Mutations in a minibinder against the glycine cleavage system transcriptional repressor

The target was the glycine cleavage system transcriptional repressor from Thalassotalea.

Target sequence: MRHVVISFLGEDRPGLVEKLAAIVKHHGGNWQTSSMRHLSGFFAGILEVMVAEQNAEALVNDLQGFDMLDMNIQLSKPSNYDDRTISIDITANDRPGIIGDISAVIHKAKGNLVKLVSSQGNAPHFGQPIFKASAIVAVTTDQQIEQLVDALEGIEDDLIVDLNI

Starting binder sequence: SAEARRYARIQELLKQQKRVIMELPLKYRQKLMRIHKEQFYLPPGRDEEMRRLLREIRKAVDEVPDTPENREIKRRLREIIRKIEGLV

Co-folded model of the target and the binder:
């Protein structure tokens, strides 16, 4: 079995996911992890497909021929991710550089960022939009977790960390 | 306006509240920080909701064990809470 890892971007059109899924099904591929959404008139995302070894190259060729989306495709072997993880929710006033500051703190604490979902909310806080993020971070020790939370909370007074252990 | 100044004063007290919560060991912070988040991001003019959240955070402070280190931190938190209560 092989994994086909795909990133894509194209103009948003009806039936994109249906057509993509039909290509995957045609080669006996099994749709695994995915994340995709509409963004400013475009449709973009990532997809992992598990497929039999003998079908992998044909699937990749058909995906590369799918002209409605710009695709980047990597062929890999299945792997298990066994690291301990924690879930962190972050709320702050939105500003330039907030993502950079968060990621730098995670890196300095030797955490490995596994997943990040972020959004800008409506401006219910006086005069400013709210930044929200959900992160999954691979960590090894309880001391590392405490150091990470302390450092994140220290970025700004208005940055609030909600740790889900 | 007077309402805007009151809201700004509450926000400054909440910033102090966060800094004091951060002096607690991590295991005692989570409940306090979740309530604090609701207080900090509450829109202006929601006094009834703020009064409810003040009752909740006061109760959560009381649930923190009275170790010698925590006792002073809890006193400082109650003082900030009382100041916010006087504004809503």
């Amino acid at each position: 079995m092989r994994h086909v890892v795909i990133s894509f971007l194209g103009e948003d059109r009806p039936g994109l996911v249906e057509k993509l899924a039909a290509i995957v099904k045609h080669h006996g591929g099994n749709w695994q992890t995915s994340s995709m959404r509409h963004l400013s008139g475009f449709f973009a995302g990532i997809l992992e497909v598990m497929v039999a070894e003998q079908n992998a190259e044909a699937l990749v060729n058909d995906l590369q021929g799918f002209d409605m989306l710009d695709m980047n495709i990597q062929l890999s072997k299945p792997s298990n991710y066994d690291d301990r993880t924690i879930s962190i929710d972050i709320t702050a006033n939105d500003r330039p550089g907030i993502i950079g500051d968060i990621s730098a703190v995670i890196h300095k604490a030797k955490g490995n960022l596994v997943k990040l979902v972020s959004s800008q909310g409506n401006a219910p806080h006086f005069g400013q939009p709210i930044f929200k993020a959900s992160a999954i971070v691979a960590v090894t020790t309880d001391q590392q977790i405490e150091q990470l939370v302390d450092a994140l909370e220290g970025i700004e007074d208005d940055l609030i960390v909600d740790l889900n252990i | 306006s007077a309402e805007a100044r009151r809201y700004a004063r509450i926000q400054e007290l909440l910033k102090q509240q966060k800094r004091v919560i951060m002096e607690l060991p991590l295991k005692y912070r989570q409940k306090l920080m979740r309530i604090h988040k609701e207080q900090f991001y509450l829109p202006p003019g929601r006094d009834e909701e703020m009064r409810r959240l003040l009752r909740e955070i006061r109760k959560a402070v009381d649930e923190v064990p009275d170790t010698p280190e925590n006792r002073e931190i809890k006193r400082r938190l109650r003082e900030i809470i009382r100041k916010i209560e006087g504004l809503v």

All structures and binding outcomes were predictions drawn from modelled interfaces, and none was measured.

(1) The mutant with asparagine in place of Arg19 and lysine in place of Arg29 looked, in the model, like neither a better nor a worse binder than the template (the best design so far, here the starting binder). In binder helix 1, Arg19 had formed a salt bridge with target Asp157, which Asn19 only grazed. In helix 2, Lys29 kept the bridge to target Asp150 and added one to Glu153. Elsewhere, binder Lys18 and Lys37 lost their bridges to target Glu153 and Asp162, respectively. Gains and losses may have balanced, and neither mutation was kept.

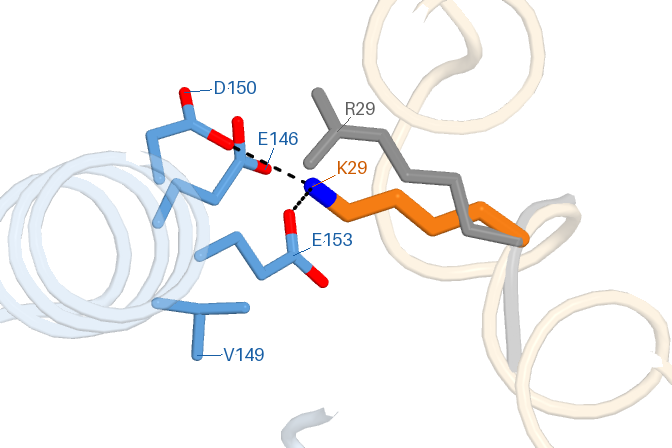
Lysine (orange) in place of Arg29 (gray), with target Glu146, Val149, Asp150 and Glu153 (blue). Only one of the repeated predictions is pictured each time, with dashes for its possible hydrogen bonds; only those that persist from model to model count as bonds in the text.

(2) With leucine in place of Arg19 and arginine in place of Phe40, the mutant bound far less favorably than the template in simulations. It could not be placed reliably on the target. Leucine could not reproduce the salt bridge to target Asp157, and arginine removed a helix 2 ring that had rested against target Asp158 and Ile160. Either loss could have been responsible, and the template was retained.

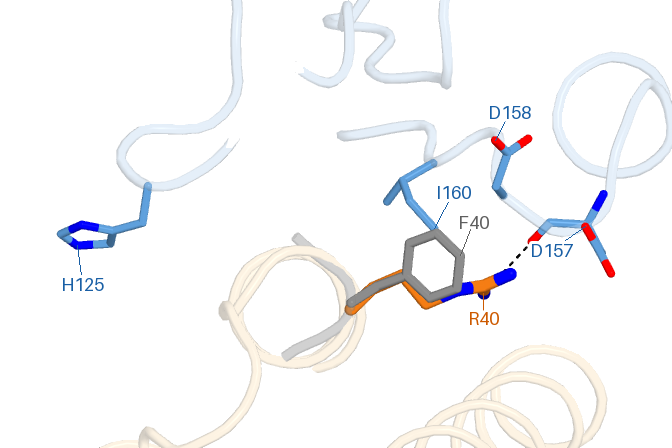
Arginine in place of Phe40, with target His125, Asp157, Asp158 and Ile160.

(3) For isoleucine in place of Phe40, the computed outcome against the template was strongly negative for binding. No dependable binding mode emerged, and the mutation was dropped. Since this was the only change, hydrophobicity alone appeared insufficient at this position. A short, branched side chain probably could not cover target Asp158 and Ile160 as the flat ring had.

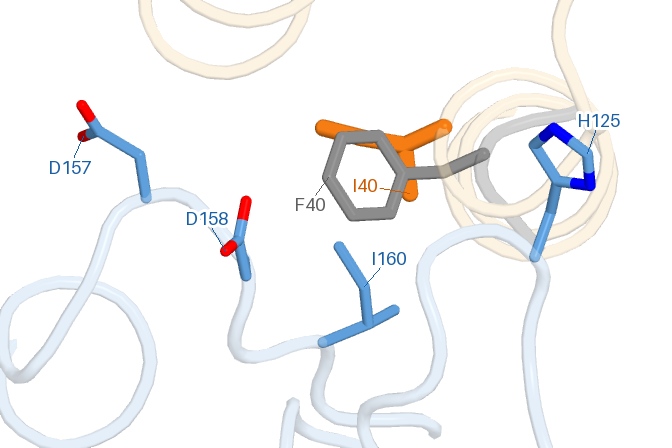
Isoleucine in place of Phe40, with target His125, Asp157, Asp158 and Ile160.

(4) With arginine in place of both Tyr7 and Met22, predicted affinity improved over the template. In binder helix 1, Met22 had lain against the acidic target residues Asp150 and Glu153. Arg22 formed a salt bridge with Glu153 and a hydrogen bond to the Asp150 backbone. Binder Arg29 also gained a bridge to Glu153, while Lys18 lost its own. Binder Arg7 gave up the tyrosine's hydrogen bond to target His125 and scarcely reached Phe126. Charge pairing at position 22 was the likelier benefit, although the mutations were not tested separately. This mutant became the template.

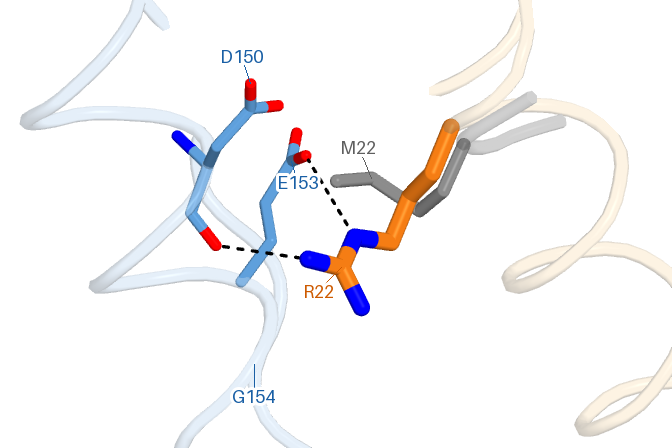
Arginine in place of Met22, with target Asp150, Glu153 and Gly154.

(5) Owing to glutamine in place of Lys18 and lysine in place of Arg19, the modelled complex weakened greatly relative to the template. Its geometry became uncertain. In binder helix 1, Lys18 had hydrogen-bonded to the backbone of target Glu153, Glu156, Asp157 and Leu159, where a helix runs into a loop. Exposed carbonyls at such a helix end generally favor a positive group. Because Lys19 conserved its charge, neutral Gln18 seemed the likelier cause. Both mutations were discarded.

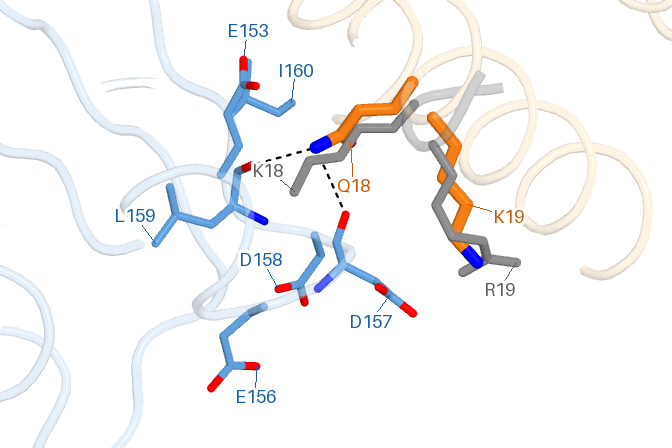
Glutamine in place of Lys18 and lysine in place of Arg19, with target Glu153 and Glu156 through Ile160.

(6) With glutamate in place of Lys18 and serine in place of Phe40, the binder was predicted to underperform the template by a wide margin. No trustworthy complex was obtained. Glutamate was presumably repelled by the carbonyls and acidic side chains around target Glu153 and Asp157, while serine offered little surface to target Asp158. The template stood.

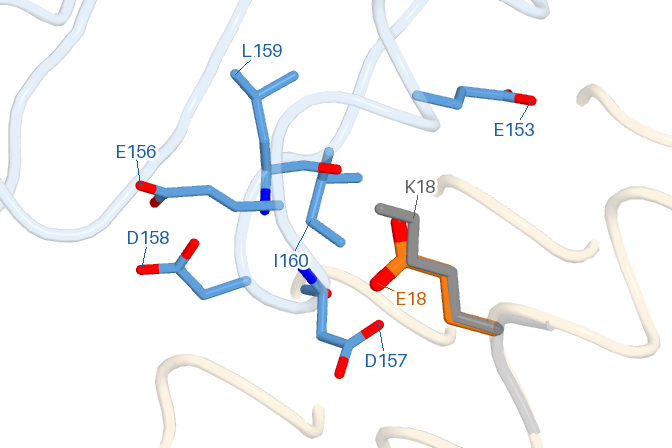
Glutamate in place of Lys18, laid onto the template's pose, with target Glu153 and Glu156 through Ile160.

(7) The mutant with asparagine in place of Lys18 and tyrosine in place of Phe40 looked like a worse binder than the template in the prediction. Of the lysine's backbone hydrogen bonds, Asn18 kept only that to target Asp157. Binder Arg22 shifted to the backbone of target Glu153, Glu156 and Leu159, surrendering its salt bridge to Glu153 and its hydrogen bond to Asp150. Binder Tyr40 still lay against target Asp158. The retained ring and the shifted arginine may have limited the damage, but the mutant was not kept.

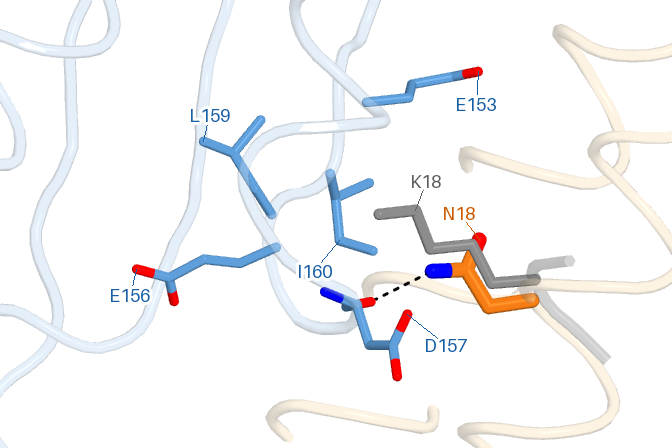
Asparagine in place of Lys18, with target Glu153, Glu156, Asp157, Leu159 and Ile160.

(8) In simulations, the mutant with methionine in place of Gln11 and phenylalanine in place of Arg22 bound far less favorably than the template. Its position on the target was unresolved. Binder Gln11 had touched target Phe126, a contact that methionine might plausibly preserve. Phenylalanine, however, could replace none of the arginine's polar bonds to target Asp150 and Glu153, and its rigid ring may have fitted poorly there. Neither mutation was carried forward.

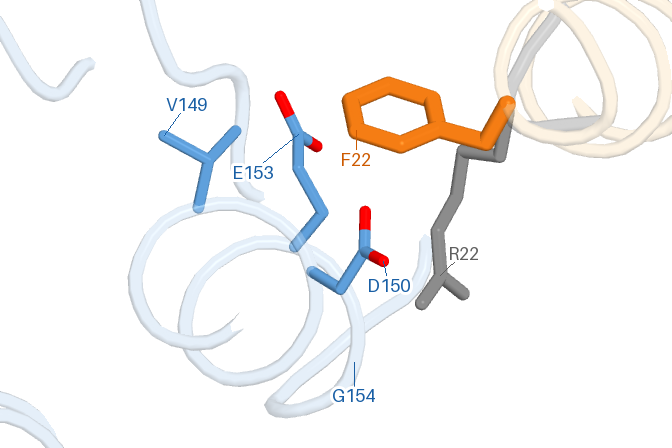
Phenylalanine in place of Arg22, with target Val149, Asp150, Glu153 and Gly154.

(9) For isoleucine in place of Leu26, the computed comparison with the template was negative for binding. In binder helix 2, Leu26 had rested on target Glu146 and Val149. Ile26 kept these contacts and added target Leu163, while binder Gln11 lost contact with target Phe126. The local contacts did not explain the decline, although branching close to the backbone generally suits a helix less well. Leucine was retained.

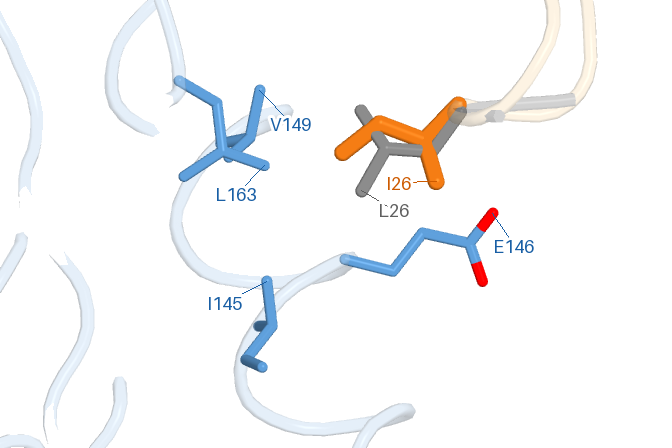
Isoleucine in place of Leu26, with target Ile145, Glu146, Val149 and Leu163.

(10) With tryptophan in place of Tyr41 and tyrosine in place of Asn70, predicted affinity rose above that of the template. In binder helix 2, Tyr41 had lain over target Thr91, Ala92 and Ile130 and hydrogen-bonded to the backbone of Asn93 and Asp158. Trp41 traded those bonds for one to Thr91 and extended its packing to Asn93 and Ile160. Binder Phe40 also regained contact with target Ile160. Position 70, in helix 4, made no lasting target contact before or after, so broader coverage of the target strands by the indole was the probable, though not isolated, cause. Both mutations entered the template.

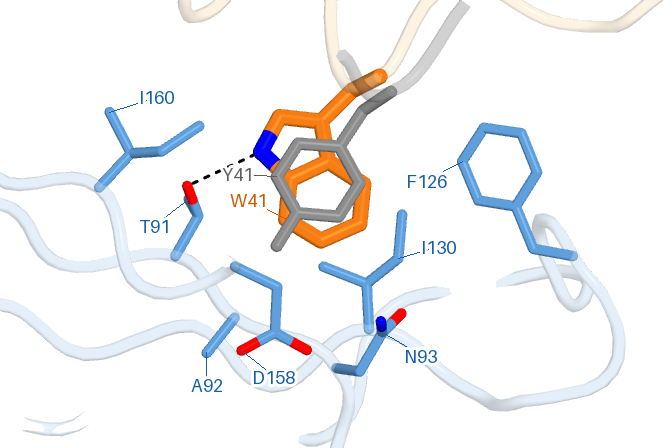
Tryptophan in place of Tyr41, with target Thr91, Ala92, Asn93, Ile130, Asp158 and Ile160.

(11) Owing to glutamine in place of Arg19 and asparagine in place of Phe40, the predicted complex became much weaker than that of the template. No reliable arrangement was found. The amides removed the charge that had paired with target Asp157 and the ring that had covered Asp158 and Ile160. Mutant 1 had tolerated a neutral residue 19, so loss of the ring probably mattered more. The template was unchanged.

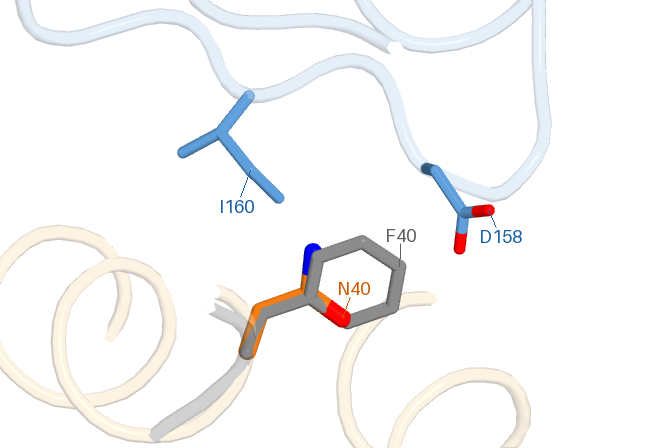
Asparagine in place of Phe40, with target Asp158 and Ile160.

(12) With methionine in place of Ile21, the binder appeared in the model to outbind the template. Neither side chain at this helix 1 position contacted the target consistently, so direct contacts did not explain the gain. The backbone of binder Phe40 acquired a hydrogen bond to target His125, suggesting that the flexible, unbranched methionine may have let the binder's helices settle differently. This mutant became the template.

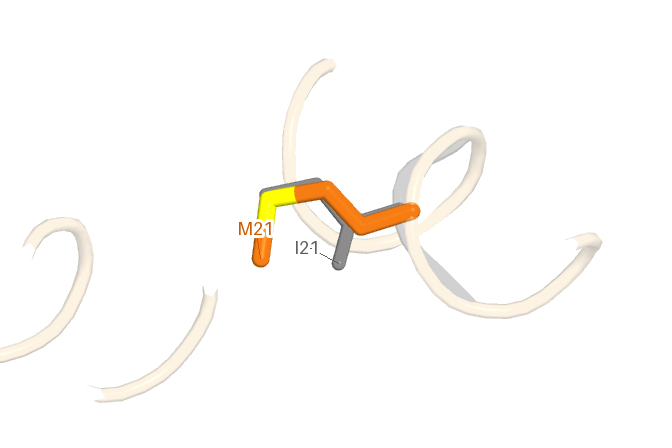
Methionine in place of Ile21, with no target residue near enough to be drawn.

(13) The mutant with lysine in place of Met33 and isoleucine in place of Pro44 looked like a far worse binder than the template when modelled. In binder helix 2, Met33 had leaned on target Ile160. Lys33 instead formed a salt bridge with target Glu153 and a hydrogen bond to the Val161 backbone. Binder His36 also left Ile160, and binder Arg22 lost its bridge to target Asp150. In the binder loop, Ile44 kept contact with target His125 and added Phe126, but lacked proline's rigidity. The new contacts apparently did not repay the lost nonpolar packing or loop restraint, and the mutant was set aside.

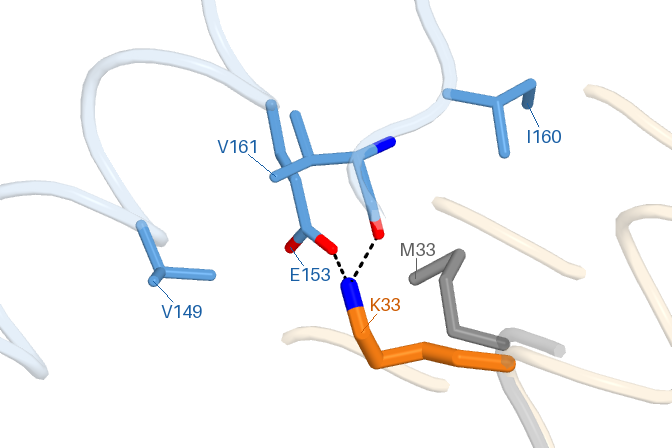
Lysine in place of Met33, with target Val149, Glu153, Ile160 and Val161.

(14) With isoleucine in place of Leu26 and valine in place of Met33, the mutant bound much less favorably than the template in simulations. Ile26 reached target Ile145 but lost the backbone hydrogen bond to Glu146. The short Val33 only brushed target Ile160, and binder Arg22 lost its bridge to target Asp150. Ile26 alone had caused a milder decline on an earlier template, suggesting that valine added to the harm. Neither mutation was kept.

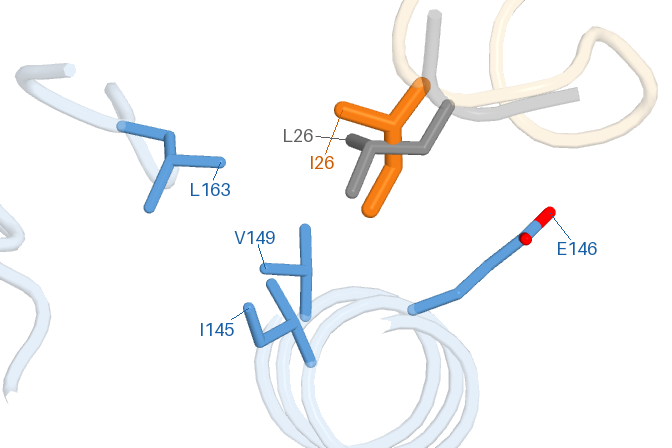
Isoleucine in place of Leu26, with target Ile145, Glu146, Val149 and Leu163.

(15) For leucine in place of Gln17 and phenylalanine in place of His36, the computed outcome against the template was strongly negative for binding. Binder residue 17 had no persistent target contact in either form, and Phe36 lay against target Ile160 as histidine had. Binder Phe40 lost its backbone hydrogen bond to target His125, and binder Pro43 left target Pro124. The end of helix 2 may have shifted, but the contacts did not account for so large a decline. The template was retained.

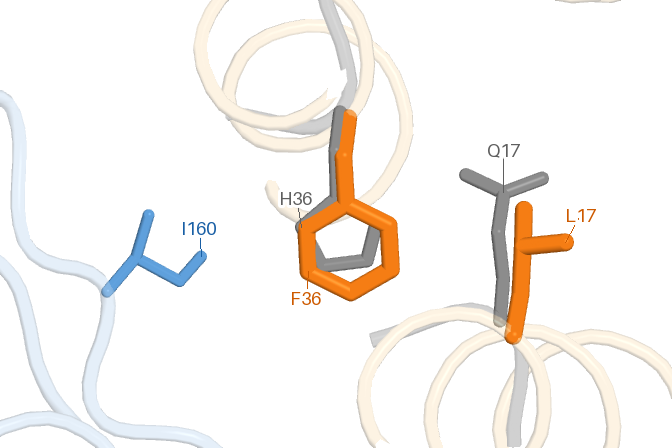
Phenylalanine in place of His36 and leucine in place of Gln17, with target Ile160.

(16) With methionine in place of Lys18 and glutamate in place of Arg29, predicted affinity fell far below that of the template. The binder took up no well-defined position. Methionine lacked the ammonium group that had bonded to the target backbone, and glutamate put a negative charge where arginine had paired with target Asp150 and Glu153. Both mutations plausibly contributed, and both were dropped.

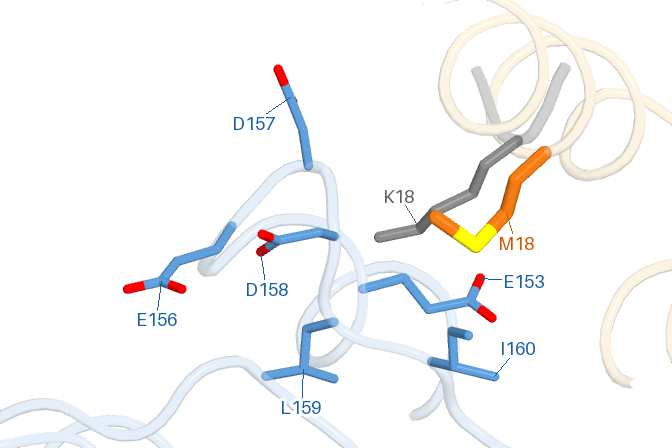
Methionine in place of Lys18, with target Glu153 and Glu156 through Ile160.

(17) Owing to leucine in place of both Gln11 and Arg22, the modelled complex weakened relative to the template. Leu11 still touched target Phe126 but lost the hydrogen bond to His125. Leu22 stayed against target Glu153 without the arginine's salt bridges to Asp150 and Glu153. New bonds from binder Arg7 to target His125 and from binder Lys18 to target Glu153 may have compensated in part. The mutant was not adopted.

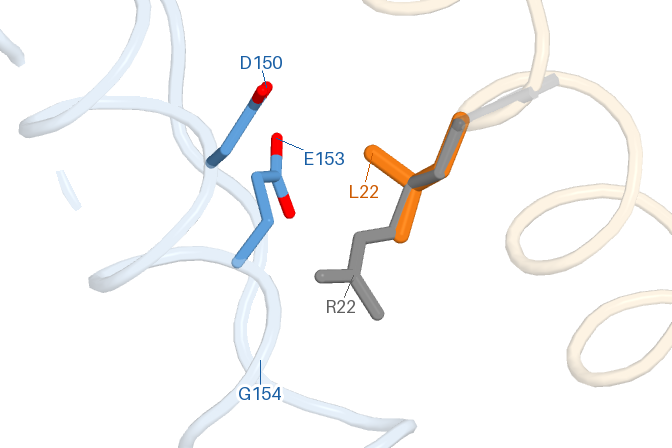
Leucine in place of Arg22, with target Asp150, Glu153 and Gly154.

The best design overall was mutant 12, which carried Arg7, Met21, Arg22, Trp41 and Tyr70 and was predicted to bind far better than the starting binder, with a confidently modelled interface.

Final binder sequence: SAEARRRARIQELLKQQKRVMRELPLKYRQKLMRIHKEQFWLPPGRDEEMRRLLREIRKAVDEVPDTPEYREIKRRLREIIRKIEGLV

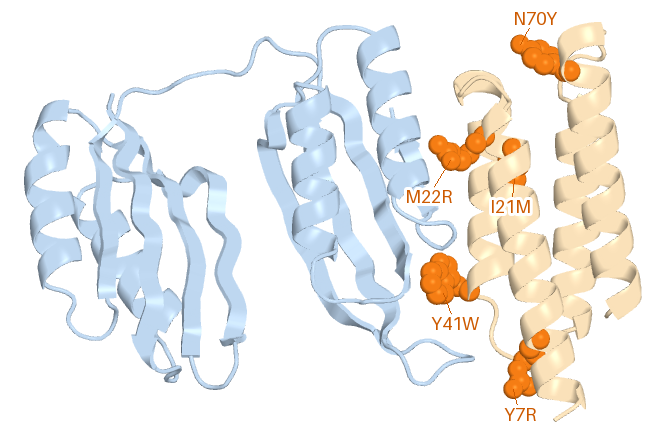
The final complex, with the target in pale blue, the binder in pale orange and the side chains that differed from the start as orange spheres.

The predictions favored a binder that met the target's acidic surface with positive side chains: lysine at position 18 for the target backbone between Glu153 and Leu159, and arginine at 22 with arginine or lysine at 29 for target Asp150 and Glu153. Binder Arg34 and Lys37 paired with target Asp162 but were never varied, whereas the charge at position 19 seemed dispensable.

For packing, they favored an aromatic ring at binder position 40 over target Asp158 and Ile160, tryptophan at 41 across target Thr91, Ala92, Asn93 and Ile130, methionine at 33 and histidine at 36 beside target Ile160, and leucine at 26 against target Val149. Binder Gln11 supplied a hydrogen bond to target His125, and methionine at 21 appeared to help indirectly. Only positions 21, 26 and 40 were tested singly, so the other preferences were inferred from paired mutations. The predictions argued against neutral or acidic residues at 18, nonpolar residues at 22, an acid at 29, non-aromatic residues at 40, isoleucine at 26, and short or charged side chains at 33.